# Mutating a minibinder against toxin RelG

The target was toxin RelG.

Target sequence: MGLEHYKVKSLKSVVERDLPNLPKTIRLRIQKAIKERLTIDPINFGEPLHHNLRRLRVGEYRIIYRVNQLEQIVTITEIGHRCDIYKK

Starting binder sequence: MKSLKEILEEFFKKAKTEDERRDVRTVRRILRKGSIESFKALYEIVRKDPFYKPFQKEELERAWNRIKENPGEFKKFQQ

Modelled complex:
């Protein structure tokens, strides 16, 4: 129904490490959030970080991504628990 | 009867946790910068997700109904 959907890509590390290491229920919730939020409006559903990165919160987990608005591509660079993914 | 602004203010008042308040910030951002399609997507996500609280579902439904009945008010938020 939405005509201006973003294509979502993930770095190799996200596909091979981050996603498989999530509990199954969390992984499904994250994948649903990607499909329902990042494909539709990755700018406004997430919050800006730095270095052109953005963050989407899904419970205690975070999806880090960047957006190429011209190409309509979202690139997911990292997924993890908030305590692990952005520690200061 | 409540305007979108009044709905957001009540939404924020009812939000007690940090996560709930961040949810209100996302709603505000979509109302100000997103499209009607983006807001509809947000509403559908919240309506279907059992982890959202009743007040969040109720306030977003009020906002969605208001947008459907008065698209001009939505455009005011886009400024």

None of these binders was made or tested; their structures and binding effects were all computed.

## 1. Mutant T26I+G34N

Binder T26, in helix 2, rested on target F45, while loop residue G34 grazed target D41 and N44. When the binder was changed by T26I+G34N, the predicted result was severely impaired binding. No reliable complex emerged, so neither mutation could be singled out.

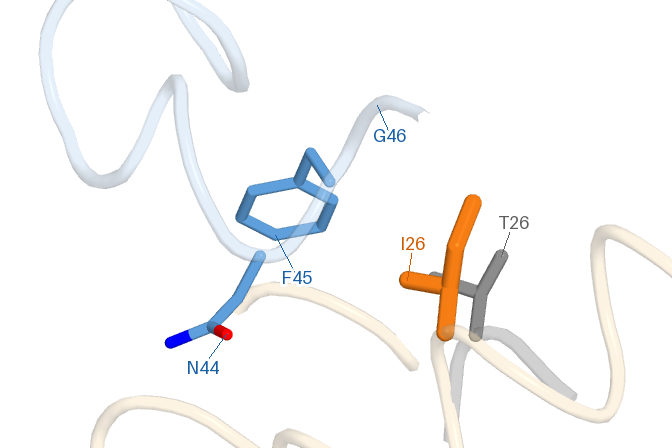
T26I beside target N44, F45 and G46, with the old side chain gray, the new one orange and target residues blue. Throughout, dashed lines are the polar contacts of just the one model drawn; the text goes by what most predictions agree on, which may be fewer bonds.

## 2. Mutant A41R

Binder A41, in helix 3, lay against target I40. The A41R complex was predicted to be far less tight than that of the running best, still the starting design. The mutant had no dependable pose to explain why.

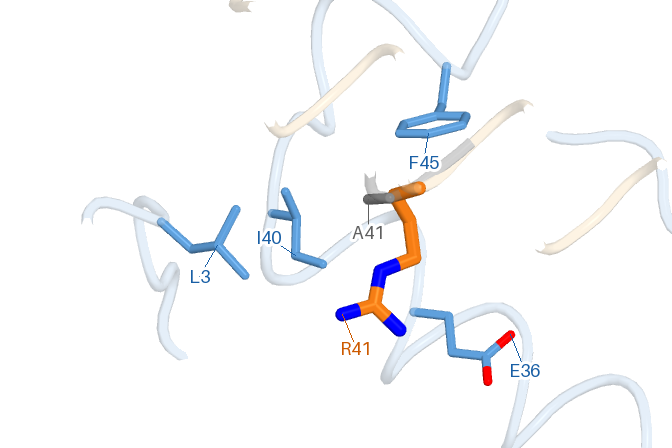
A41R among target L3, E36, I40 and F45.

## 3. Mutant R22Y

Binder R22, in helix 2, leaned on target R57, close to the positive charges of both R55 and R57. Carrying R22Y, the binder was predicted to bind far better than the running best. The tyrosine hydrogen-bonded to the backbone of target F45 and R57 and packed against E47 and R57. Relief of charge repulsion probably helped, alongside these contacts. R22Y was carried forward.

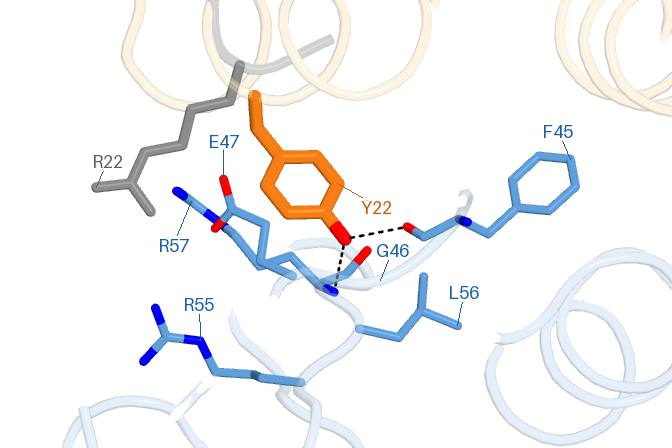
R22Y with target F45, E47, R55 and R57.

## 4. Mutant S38T+A41R

In helix 3, binder S38 hydrogen-bonded to target D41, and binder A41 touched target I40. S38T+A41R greatly weakened predicted binding. T38 kept the hydrogen bond and both new side chains reached target F45, but binder Y22 lost its bond to the F45 backbone. The bulky arginine may have shifted the interface, although its effect was not isolated.

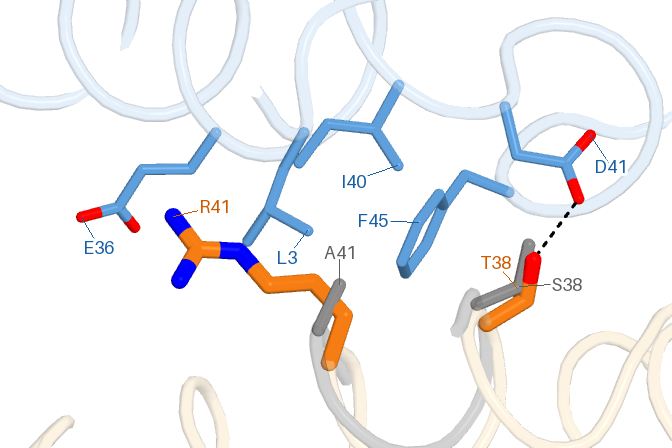
S38T+A41R near target I40, D41 and F45.

## 5. Mutant Y22E+S38T

Binder Y22 hydrogen-bonded to the target backbone, and binder S38 to target D41. Changing the binder by Y22E+S38T enhanced predicted binding. E22 formed salt bridges with target R55 and R57, while T38 held target D41 and added contact with F45. An acid plausibly suited the arginine pair, though threonine's extra methyl group may also have contributed. Both mutations were kept.

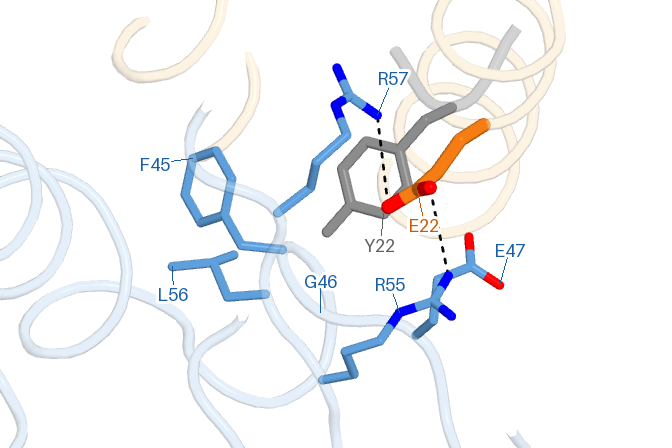
Y22E with target E47, R55 and R57.

## 6. Mutant R29Y

Binder R29, in helix 2, hydrogen-bonded to the backbone of target N44 and G46 and formed a salt bridge with E47. The R29Y complex was modelled as much less tight than that of the running best. Tyrosine lay against target E47 and P48 but replaced none of those polar links, which likely explained the loss.

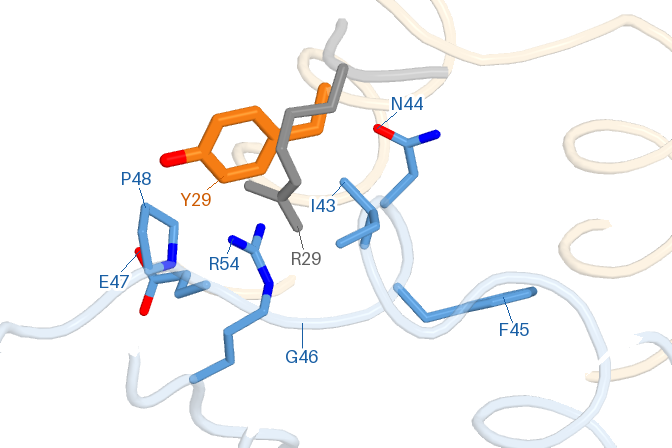
R29Y beside target N44, G46, E47 and P48.

## 7. Mutant D19S+R29H+E37L+I45V

Binder D19 and R29 paired with target R57 and E47, respectively. Binder E37 touched target L3 and H5, and binder I45 met target E36, R37 and F45. Carrying D19S+R29H+E37L+I45V, the binder was expected to bind far worse than the running best. It could not be placed reliably, perhaps because several polar anchors disappeared together.

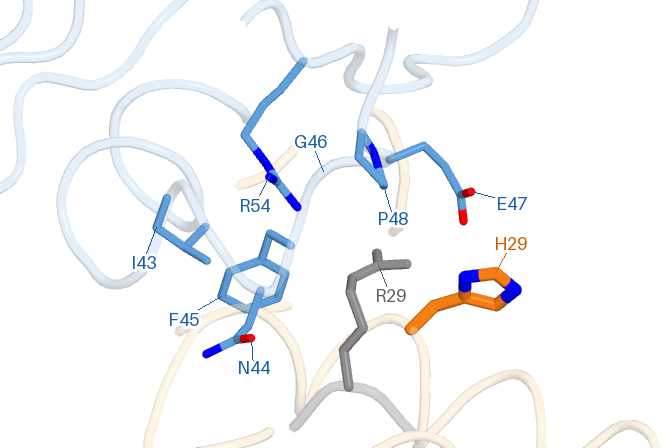
R29H, overlaid on the earlier pose, near target N44, G46 and E47.

## 8. Mutant D19E+K33E+T38E+I45V

Binder D19 paired with target R57, and binder K33 brushed target N44. Binder T38 and I45 both touched target F45, with T38 also bonded to D41. D19E+K33E+T38E+I45V sharply weakened computed binding. No trustworthy pose remained; repulsion between the new E38 and target D41 was one possible cause.

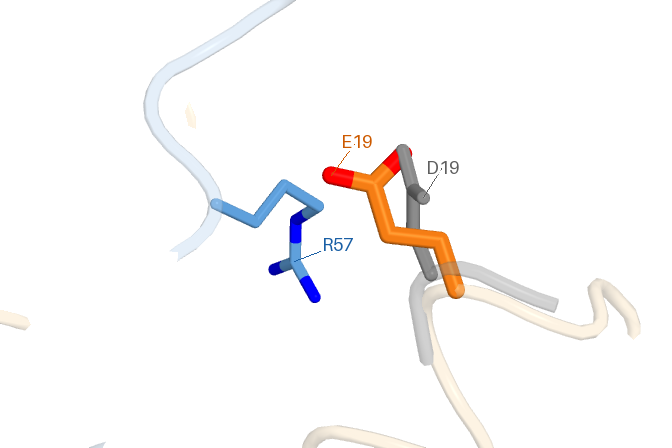
D19E, overlaid on the earlier pose, beside target R57.

## 9. Mutant R25K

Binder R25, in helix 2, formed a salt bridge with target E47 and lay near R55. The change R25K led to impaired binding in the prediction. Lysine preserved the bridge, but binder E22 no longer packed against target E47. Arginine's longer reach and flat end may therefore have mattered beyond its charge.

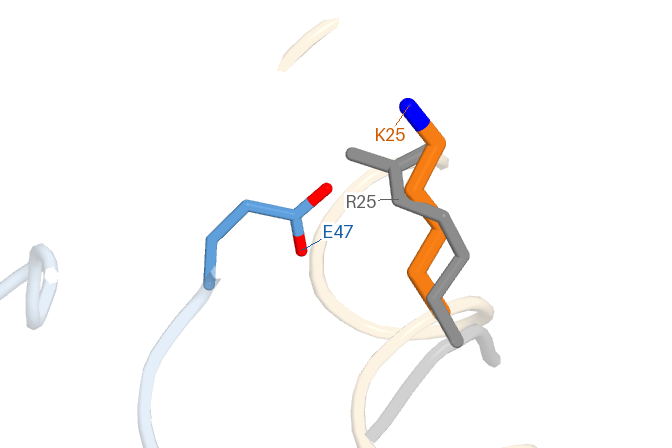
R25K beside target E47.

## 10. Mutant K33E+T38E+L42I+L60M

Binder K33 skimmed target N44, while binder T38 and L42 contacted target D41 and F45, respectively. Binder L60, in helix 4, had no lasting contact. The K33E+T38E+L42I+L60M complex was predicted to be far looser than that of the running best. Its geometry was uncertain, though an acid beside target D41 was again a suspect.

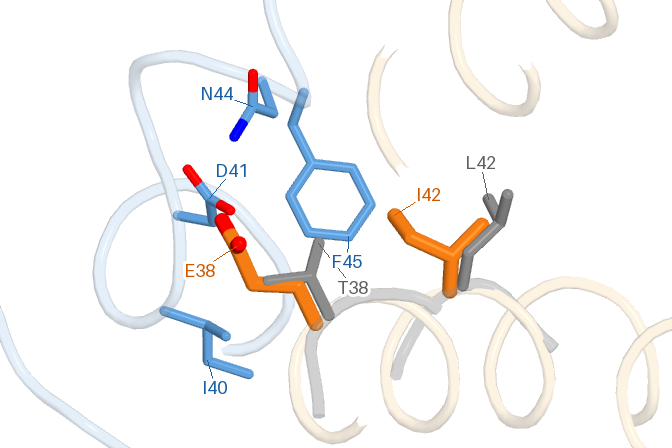
T38E+L42I, overlaid on the earlier pose, near target I40, D41, N44 and F45.

## 11. Mutant R29F

Binder R29 linked the backbone of target N44 and G46 with the side chain of E47. Carrying R29F, the binder was predicted to bind much worse than the running best. Phenylalanine only grazed target N44 and G46. As with tyrosine, a ring apparently could not replace arginine's charge and hydrogen bonds.

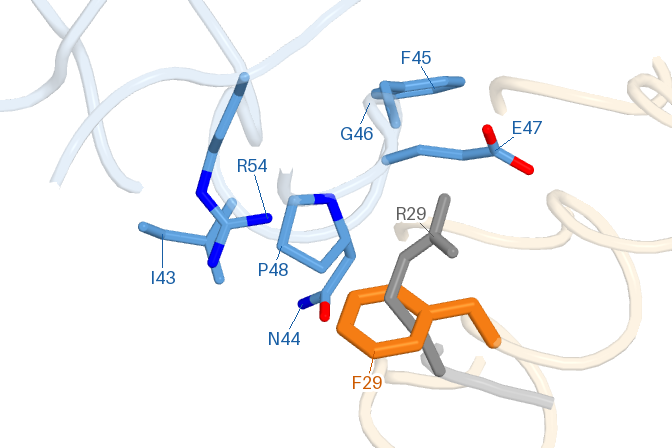
R29F beside target N44, G46 and E47.

## 12. Mutant E22K+L42F+I45D+Y52R

Binder E22 bridged target R55 and R57, binder L42 and I45 covered target F45, and binder Y52 lightly touched target R37. E22K+L42F+I45D+Y52R greatly weakened modelled binding. No credible pose was found. Restoring positive charge beside the arginines and putting an acid against F45 were both plausible causes.

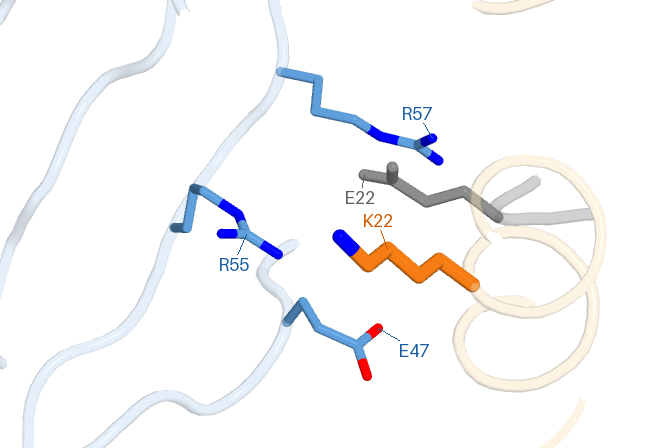
E22K with target E47, R55 and R57.

## 13. Mutant R28K+A41R

Binder R28, in helix 2, had no steady partner on the target, and A41 now only brushed target I40 and F45. Changing the binder by R28K+A41R had essentially no net effect on predicted binding. R41 settled against target F45, and binder D19 gained a salt bridge to target R62 as binder E22 lost one to target R57. Gains and losses may have cancelled, and neither mutation was kept.

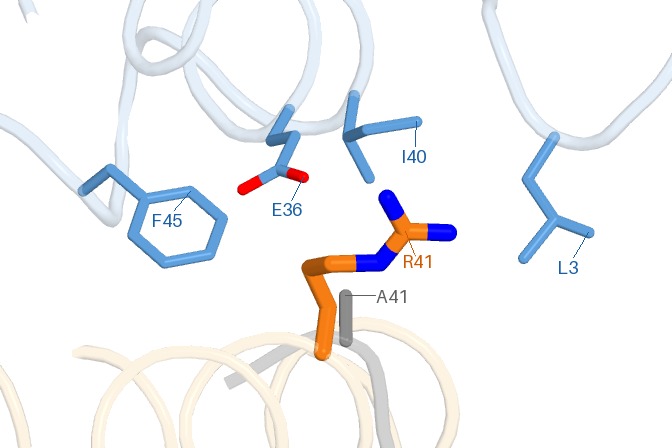
A41R near target L3, E36, I40 and F45.

## 14. Mutant F11L+A41R+E58R+L60V

Binder F11, in helix 1, and E58 and L60, in helix 4, made no persistent target contact; A41 grazed target I40 and F45. The F11L+A41R+E58R+L60V complex was predicted to be tighter than that of the running best. R41 met target F45, the salt bridges shifted as in mutant 13, and binder I30 regained contact with target N44 and F45. Since A41R had brought no evident gain before, the other mutations may have adjusted the helix packing, but none was isolated. All four were carried forward.

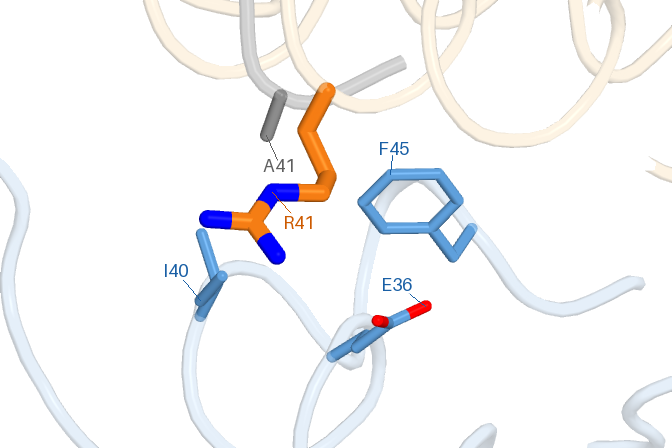
A41R beside target E36, I40 and F45.

## 15. Mutant D19H+T26I+T38E+R41K

Binder D19 paired with target R62, while binder T26, T38 and R41 surrounded target F45. Carrying D19H+T26I+T38E+R41K, the binder was expected to bind far worse than the running best. There was no reliable complex to interpret, although T26I and T38E had each appeared in earlier unfavorable combinations.

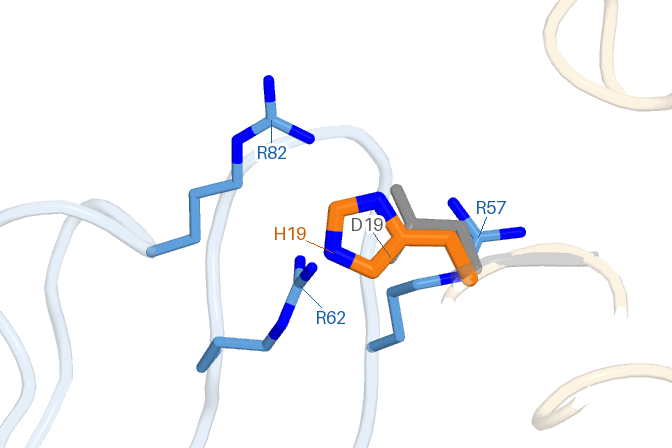
D19H, overlaid on the earlier pose, near target R57, R62 and R82.

## 16. Mutant I30Y

Binder I30, in helix 2, sat against target N44 and F45. I30Y severely weakened predicted binding. The mutant had no well-defined placement, possibly because tyrosine was too large for the space beside F45.

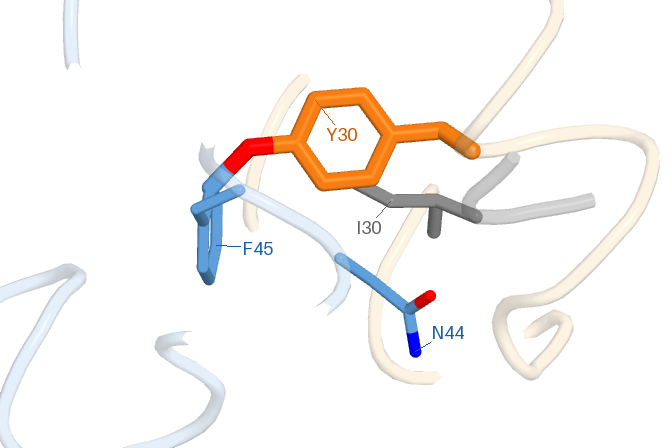
I30Y beside target N44 and F45.

## 17. Mutant E22Y+T38F+L42Y+I45W

Binder E22 paired with target R55, and binder T38, L42 and I45 lined target F45. The change E22Y+T38F+L42Y+I45W brought a large impairment in computed binding. No convincing pose resulted. Three added rings may have overcrowded F45, and the charge facing R55 was also gone.

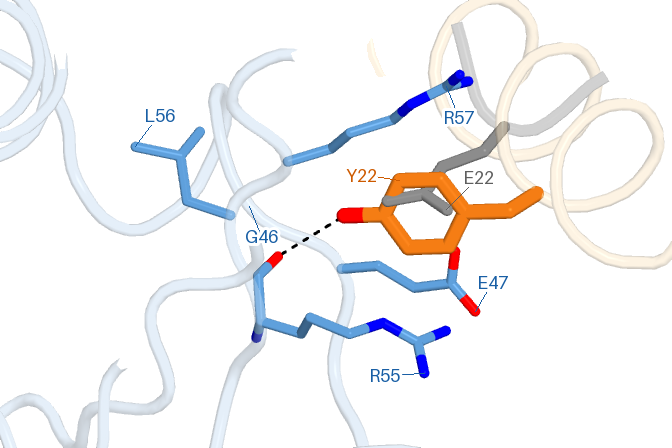
E22Y with target E47, R55 and R57.

## 18. Mutant D19Q+T26V

Binder D19 touched target R57 and formed a salt bridge with R62; binder T26 rested on target F45. The D19Q+T26V complex was predicted to be much less tight than that of the running best. Both new residues kept the packing, but neutral Q19 lacked the bridge. Losing that charge, the threonine hydroxyl, or both could have been responsible.

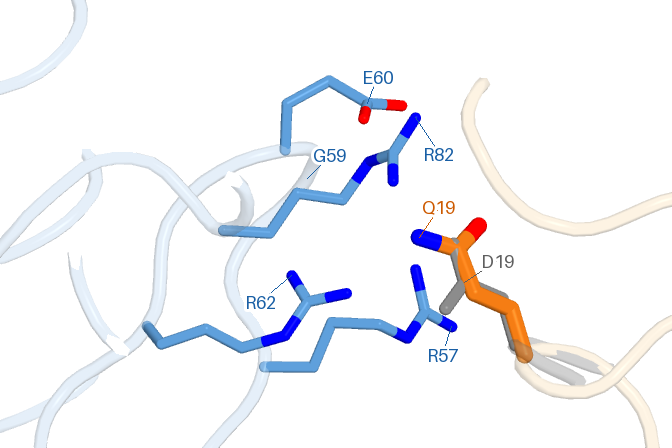
D19Q among target R57, E60, R62 and R82.

## What the predictions favored

The best design was mutant 14, which differed from the start by F11L+R22E+S38T+A41R+E58R+L60V and was predicted to bind far better.

Final binder sequence: MKSLKEILEELFKKAKTEDEREDVRTVRRILRKGSIETFKRLYEIVRKDPFYKPFQKREVERAWNRIKENPGEFKKFQQ

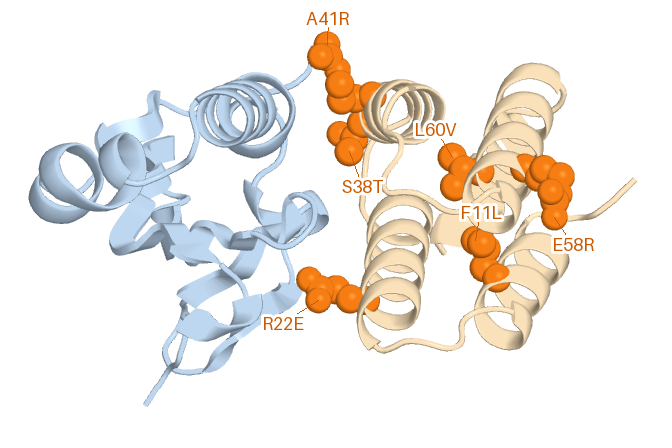
The final complex, with the target pale blue, the binder pale orange and side chains that differ from the start as orange spheres.

The predictions favored matched charges along binder helix 2. Acids at positions 19, 22 and 23 faced target R62, R55 and R57, respectively. Arginines at binder positions 25 and 29 held target E47, with the latter also bonding to the backbone of N44 and G46. Arginine at 22, lysine at 25 and aromatic rings at 29 were disfavored.

Around target F45, the predictions favored small or aliphatic side chains: binder T26, I30, L42 and I45, together with T38, which also hydrogen-bonded to target D41. Binder R41 joined this cluster but was tolerated only in designs already carrying E22 and T38. Tyrosine at 30 was a change to avoid. So, more tentatively, were acids at 38 or 45 and aromatic rings at 38, 42 or 45, which were tried only alongside other mutations.